# Tuning a minibinder against the ChsH2 OB-fold domain

The starting design is a 94-residue minibinder that rests a helix, a long loop and neighbouring strands against its target, a ChsH2 C-terminal OB-fold domain-containing protein from Actinomycetes.

Target sequence: MNVQPVARDTATAAFFAGTARGVFLLRRSARSGEIVPPSAVQDSVGNTDLDWVEASGRGRVVSWAFVPQRAADSDTPLELTIGVVELDEGPWWWTQLIDVDRDNIVEGLRVRAVFTKSGPAETDEYVPVFAPDEPLSAAASNTVSVAS

Starting binder: HYFEIYLEAESPDGEHVEKRYIIPDEDDDVELSLDVVMEIIMELMKEVMGFDFEPPFPSSFEIPFDDDDDDEEVFEWDWHFRGYTIRVIIRRRR

Predicted complex (target, then binder):
């Protein structure tokens, strides 16, 4: 897992309390019902009364890239898979993708959050990264149903 | 001393789109993050696709340029978005 260590601040403390429990928290406007990202201070029309709500942690891949990485002290080339997930609740989430490769990633691939420790320190927060939301078989390829 | 970000995409109807961005780095203290690059890509896609979308929640991924590298580094990759392939080329010049 190739994430950077993350520490919470006042604005993100609730979100990271959630990830430590394996819960994906988002914010919901009390007035409009709109779901917005954890860092938002208002909904799309300016309402600021936002409540924390549990989200599914599921979504679909909207975009992706395989980004080359240079290890500071390693001769092994690395490739970071990153992308944007459209969460089922609406917000788009920029994230690392795991357990995907060029053979199985497509737009619309169903994914779910996996909460991973961002570093070795006890104070390093858990962050979501996303993996395919396939059922139990680890060897099964994703099959996308196509409507003609 | 600057970063040059070059983006190249082909629209679904075959039109070629290019964008070039210069980010000054006079004091050699700018660290270019994937968050910045992602925002630029999303702005290009708004322009090409003609719609707005929310920016993603930021992440702390960095482009791994060395502090004491010599005169130029180039990183490049493809970004896949709704049938587009966007070629991303980032040059760091000192």
């Amino acid at each position: 897992m190739n994430v950077q260590p993350v520490a919470r601040d006042t604005a993100t403390a609730a979100f990271f309390a959630g990830t430590a429990r394996g819960v994906f928290l988002l914010r919901r406007s009390a007035r409009s019902g709109e779901i917005v990202p954890p860092s938002a201070v208002q909904d799309s029309v300016g309402n600021t009364d936002l409540d924390w709500v549990e989200a599914s942690g599921r979504g679909r891949v909207v975009s992706w890239a395989f980004v080359p990485q240079r290890a500071a002290d390693s001769d092994t080339p690395l490739e970071l898979t990153i992308g944007v997930v459209e969460l089922d609740e609406g917000p788009w989430w920029w994230t690392q993708l795991i357990d995907v490769d060029r053979d199985n990633i497509v737009e619309g691939l169903r994914v779910r959050a996996v909460f991973t420790k961002s570093g070795p320190a006890e104070t390093d927060e858990y962050v979501p990264v996303f993996a395919p939301d396939e059922p139990l078989s680890a060897a099964a390829s994703n099959t996308v149903s196509v409507a003609s | 001393h600057y970063f040059e970000i070059y983006l190249e995409a082909e629209s679904p109807d075959g039109e070629h789109v290019e964008k070039r961005y210069i980010i000054p780095d006079e004091d050699d203290d700018v660290e270019l993050s994937l968050d910045v690059v992602m925002e630029i890509i999303m702005e290009l896609m708004k322009e090409v696709m003609g719609f707005d979308f929310e920016p993603p929640f930021p992440s702390s991924f960095e482009i791994p340029f060395d502090d004491d590298d010599d005169d130029e580094e180039v990183f490049e990759w493809d970004w896949h978005f709704r049938g587009y392939t966007i070629r991303v080329i980032i040059r760091r010049r000192r």

The binder's helix and loop gather around the target's three consecutive tryptophans, W92, W93 and W94. The binder strand carrying W77 to F81 runs along target residues V62 to P68, while binder D66 and E73 form salt bridges with target R70.

All structures and outcomes here are computed, not measured. Each round mutates the baseline, the best binder so far.

## Round 1

What does P56E + S60K do to the starting design?

Predicted affinity rises sharply, and both loop mutations are kept. P56 lay against target W93 and W94; E56 forms backbone hydrogen bonds with target W92 and W94 and also bonds to target S39. K60 pairs its backbone with target Q4, which serine only grazed. Replacing proline frees a backbone NH, a plausible advantage, though neither mutation is tested alone.

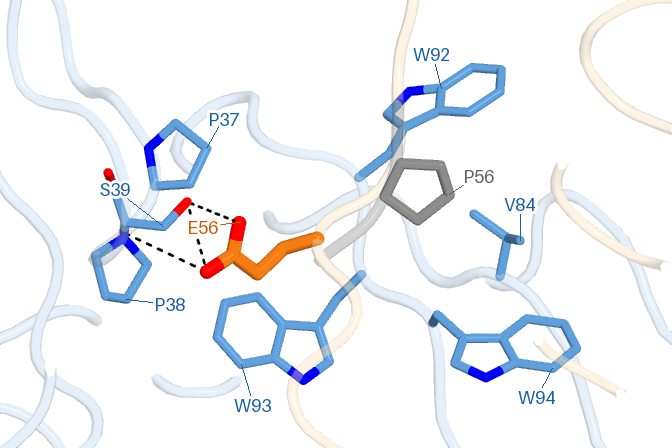
P56E near target S39 and W92 to W94, with the old side chain gray, the new one orange and target residues blue. These views use one predicted model apiece and draw its polar contacts as dashes; the description keeps to bonds found in a majority of the models.

## Round 2

How does E56H + F57V + S59L compare?

Predicted binding is essentially unchanged, so the baseline stays. H56 preserves the backbone pairing and a hydrogen bond to target S39, V57 still meets target W94, and L59 settles against target V3 and V127. Glutamate's charge appears dispensable at this loop position.

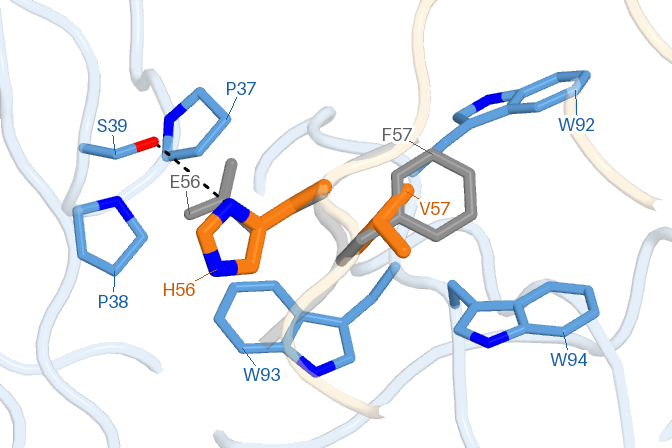
E56H + F57V beside target P37 to S39 and W92 to W94.

## Round 3

What follows from F53K + E62T?

The pair scores above the baseline and replaces it. Like phenylalanine, loop residue K53 rests on target W92, but it adds a hydrogen bond to the backbone of target G90. Lysine's hydrocarbon stem and polar tip may suit this spot. Strand residue T62 retains the contact with target Q4 and could also contribute.

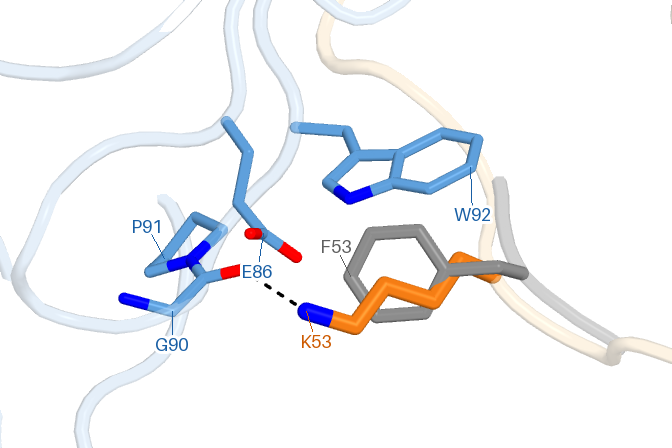
F53K with target E86, G90, P91 and W92.

## Round 4

What happens with M42A + E76V?

Predicted affinity falls steeply, and the pair is dropped. M42 reached from the helix to target W92, which alanine is too short to do. Strand position 76 hardly meets target P68 either way, so losing methionine is the likelier cause.

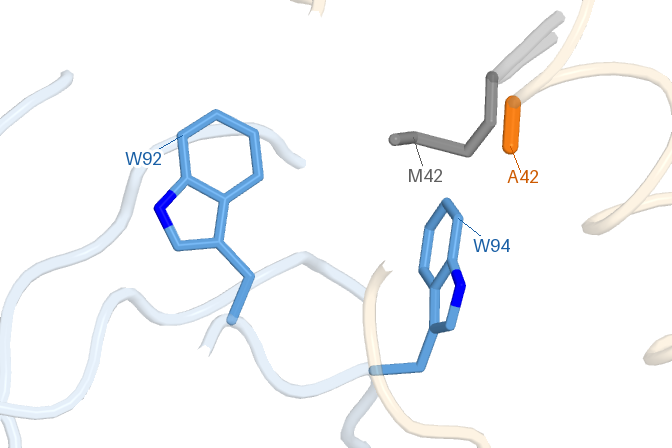
M42A near target W92 and W94.

## Round 5

How does K60Q + P64H + D78L fare?

It is disfavored by the calculation. Q60 loses the backbone pairing with target Q4, and H64 gives up proline's close fit against target Q69 and R70. Strand position 78 remains marginal to the interface, which points toward the other two mutations.

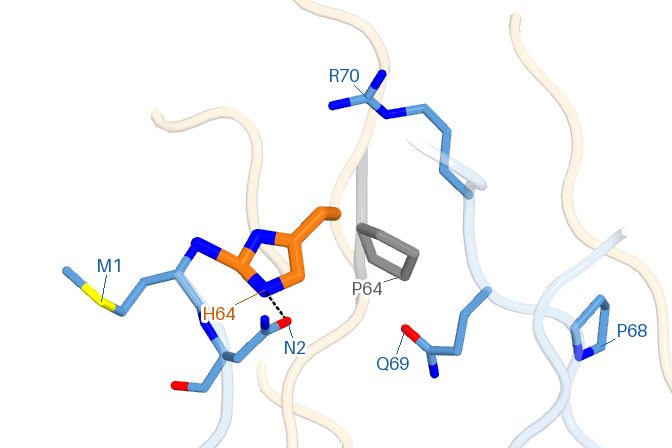
P64H beside target P68, Q69 and R70.

## Round 6

What is the effect of D35E + F61V + E73F?

Predicted binding is greatly reduced. The helix loses D35's hydrogen bond to target W94, and E73's salt bridge to target R70 disappears. Loop residue F61 filled a target pocket including V3, L80, I82 and W94, which valine scarcely reaches. Any of these losses could matter.

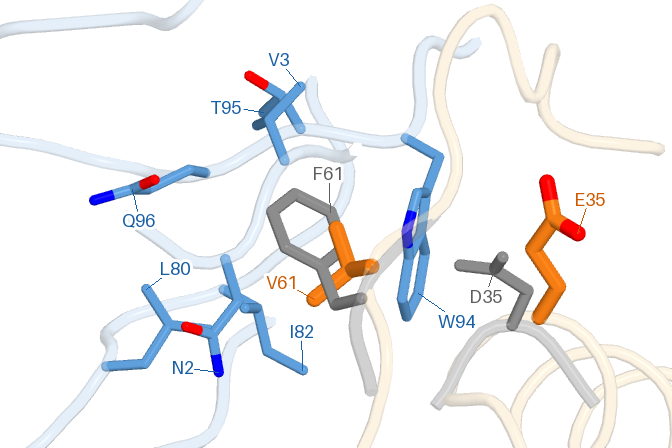
F61V + D35E among target V3, L80, I82 and W94.

## Round 7

Where does E56T + K60T + E73Y land?

It scores below the baseline. T56 keeps its backbone bonds but loses target P38 and S39, while T60 no longer pairs with target Q4. Y73 trades the salt bridge to target R70 for a hydrogen bond and packing. The loops seem less firmly anchored overall.

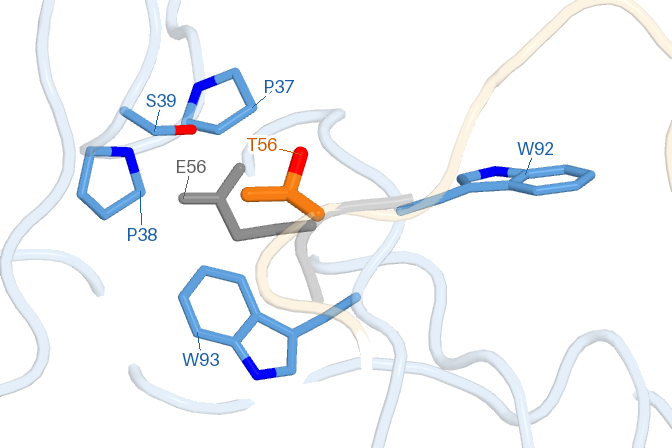
E56T near target P37, P38, S39 and W93.

## Round 8

What comes of F61L + H80A + R82V?

The set is predicted to destabilize the complex. Of phenylalanine's pocket contacts, L61 retains only target V3. A80 preserves the backbone pairing with target W64, and V82 leaves target E107 to pair with target V62. The underfilled pocket is a likely cost.

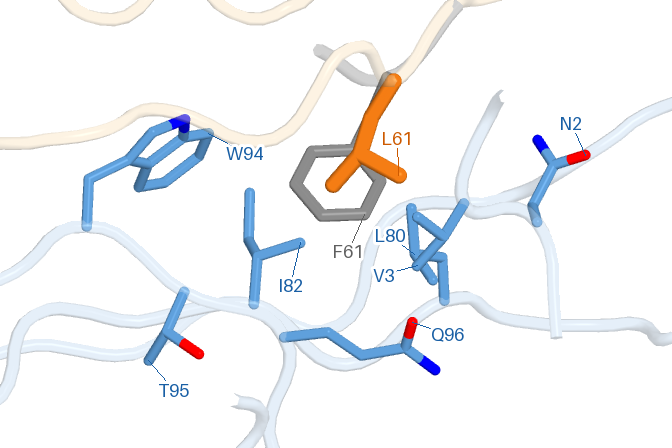
F61L with target V3, L80, I82 and W94.

## Round 9

How about L34Q + E76N + F81V?

It scores far below the baseline, with no reliable placement of the binder, so new contacts cannot be read. Previously, helix residue L34 touched target V67, I82 and W94, and strand residue F81 touched target S63 and W92. Lost hydrophobic packing is one possible explanation.

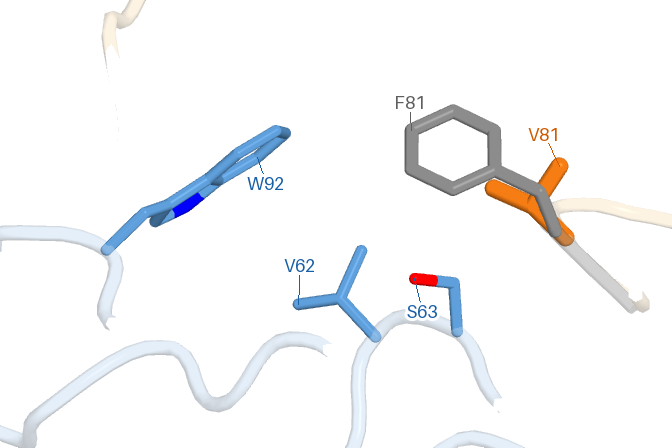
F81V beside target V62, S63 and W92.

## Round 10

What does F57M + P58I + P64R bring?

Predicted binding is improved, and all three carry forward. Where P58 met only target W93, I58 also reaches target F15, F16 and P38, a nonpolar patch suited to a branched hydrocarbon. M57 stays on target W94, and R64 loosens contact with target Q69 and R70. Isoleucine looks the likeliest contributor, but is not tested alone.

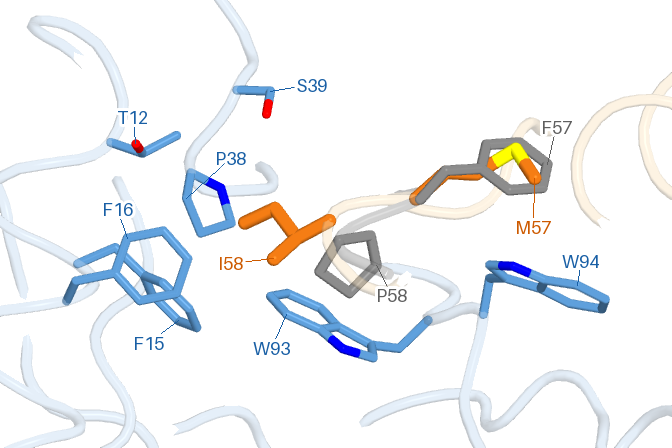
P58I + F57M among target F15, F16, P38, W93 and W94.

## Round 11

How does the new baseline respond to F61Q + R64E + F65Y?

Predicted affinity falls. Q61 hydrogen-bonds to target Q96 but covers less of the largely nonpolar pocket, probably a poor trade. E64 gains target Q69 and Y65 remains peripheral, while the binder's D66 and E73 salt bridges to target R70 vanish.

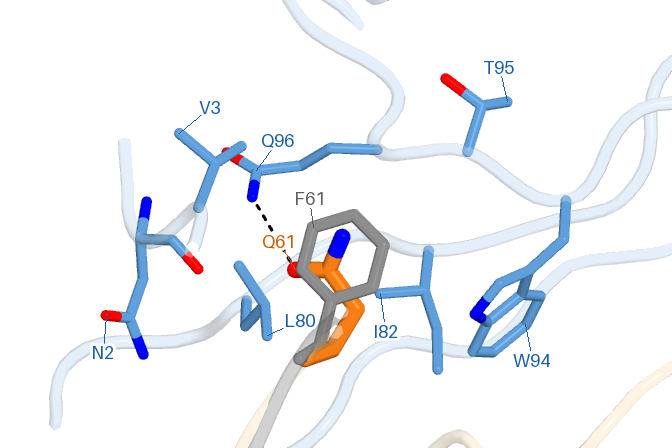
F61Q near target I82, W94 and Q96.

## Round 12

What does L34Y + M42E do in the helix?

The calculation disfavors it. Y34 keeps target V67 and adds target I82 and a hydrogen bond to the target's P68 backbone. E42, however, loses target W92, suggesting that a carboxylate is a poor substitute for methionine beside that ring.

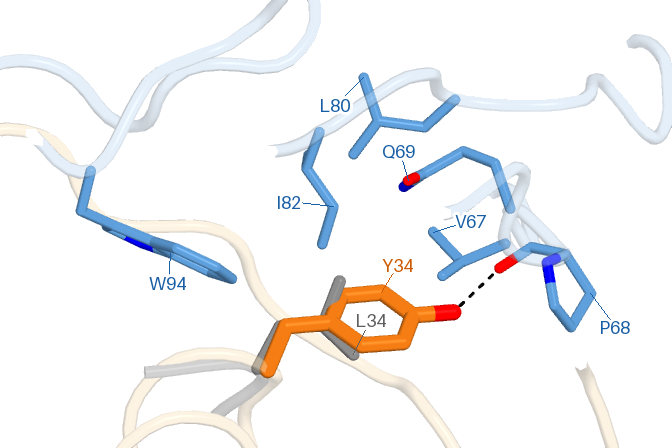
L34Y with target V67, P68 and I82.

## Round 13

How does M42I + F61L turn out?

Predicted binding is reduced, although both side chains remain hydrophobic. I42 misses target W92, and L61 stays in the pocket but loses target N2, L80 and T95. Reach and shape seem to matter alongside hydrophobicity.

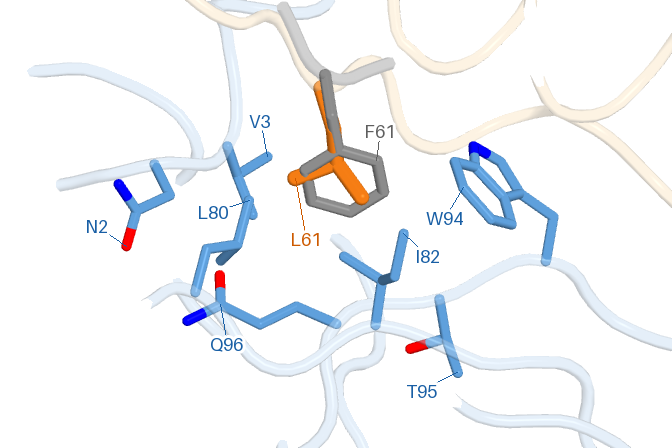
F61L among target V3, L80, I82, W94 and Q96.

## Round 14

What results from D35K + F61I + R82H?

This variant scores below the baseline. K35 loses the hydrogen bond to target W94, I61 contacts only part of the pocket, and H82 replaces a salt bridge to target E107 with a hydrogen bond. Each may contribute.

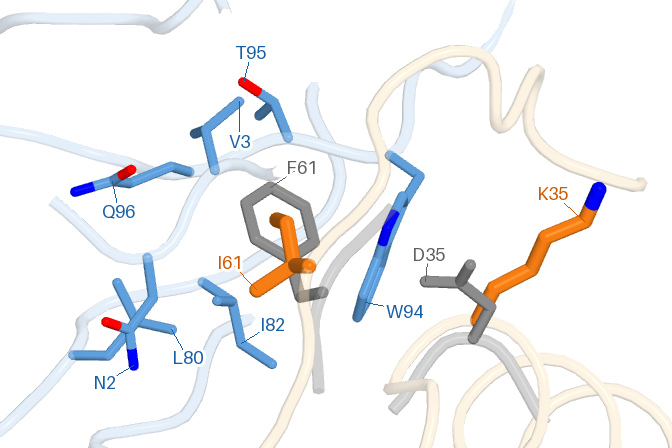
F61I + D35K near target I82, W94 and Q96.

## Round 15

Where does E56Y + F61W + W79V leave the design?

It is predicted to stabilize the complex and becomes the baseline. Y56 keeps the backbone pairing and lies along target P37 to S39. W61 spans nearly the same pocket as phenylalanine. In the strand, V79 keeps target A65 but sheds target S63, I82 and W94. The larger loop rings may fit more snugly, though the contacts alone do not explain the gain.

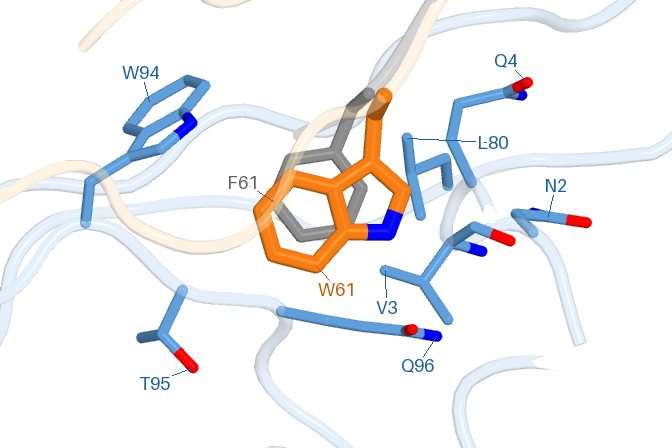
F61W with target N2, V3, L80, W94 and Q96.

## Round 16

What about K53M + K60W + V79S?

Predicted affinity falls sharply. M53 still rests on target W92 but cannot supply lysine's salt bridge to target E86, and the bond to target G90 goes too. W60 keeps only the backbone pairing with target Q4, and S79 shifts from target A65 to S63. Losing K53's polar anchors may be part of the cause.

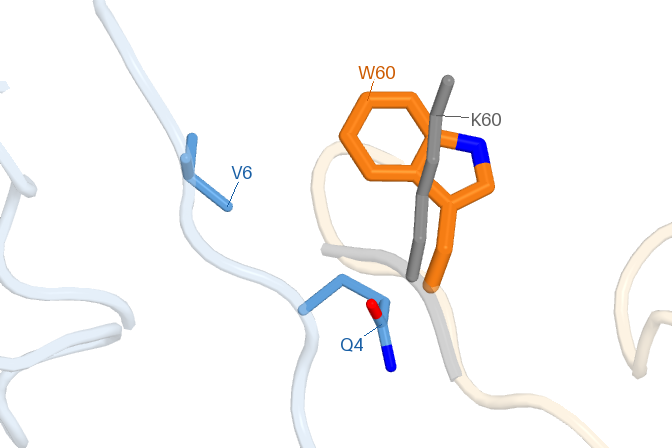
K60W beside target Q4 and V6.

## Round 17

How is L34F + I63K + H80G judged?

It is strongly disfavored by the calculation. F34 adds target M1 and I82, and K63 engages target V67 and P68, which isoleucine only brushed. G80, however, loses the backbone pairing with target W64. Alanine preserved that pairing in round 8, so glycine's flexibility may loosen the strand.

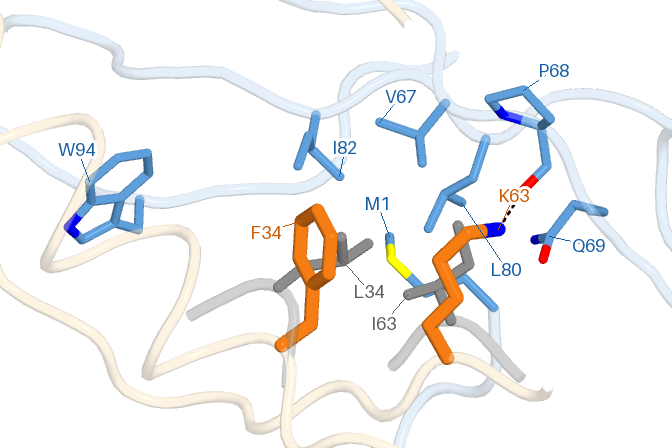
L34F + I63K near target M1, V67, P68 and I82.

## What does this target want from a binder?

The best design comes from round 15 and scores far above the start, with a confidently predicted interface. It carries F53K + P56Y + F57M + P58I + S60K + F61W + E62T + P64R + W79V.

Final binder: HYFEIYLEAESPDGEHVEKRYIIPDEDDDVELSLDVVMEIIMELMKEVMGFDKEPYMISKWTIRFDDDDDDEEVFEWDVHFRGYTIRVIIRRRR

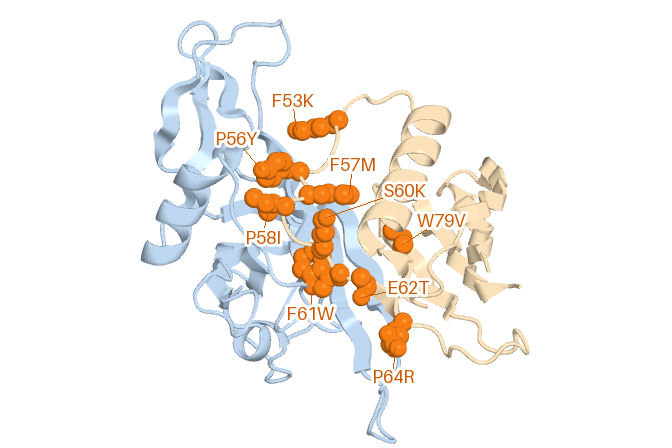
The final complex, with the target pale blue, the binder pale orange and side chains that differ from the start as orange spheres.

The predictions favor backbone pairing at three places: binder 56 with target W92 and W94, binder K60 with target Q4, and binder 80 with target W64. At binder 56, tyrosine, glutamate and histidine all also reach target S39.

Around these anchors, they favor a large aromatic at binder 61, isoleucine at 58 against target F15 and F16, and binder M42 and F81 on target W92. Polar support comes from binder K53 near target E86, binder D35 at target W94, and binder D66 and E73 at target R70.

They disfavor smaller or polar side chains at binder 61, glycine at 80, and replacing binder L34, D35, M42, K60 or E73. Because every round combines mutations, these preferences for single positions remain inferences.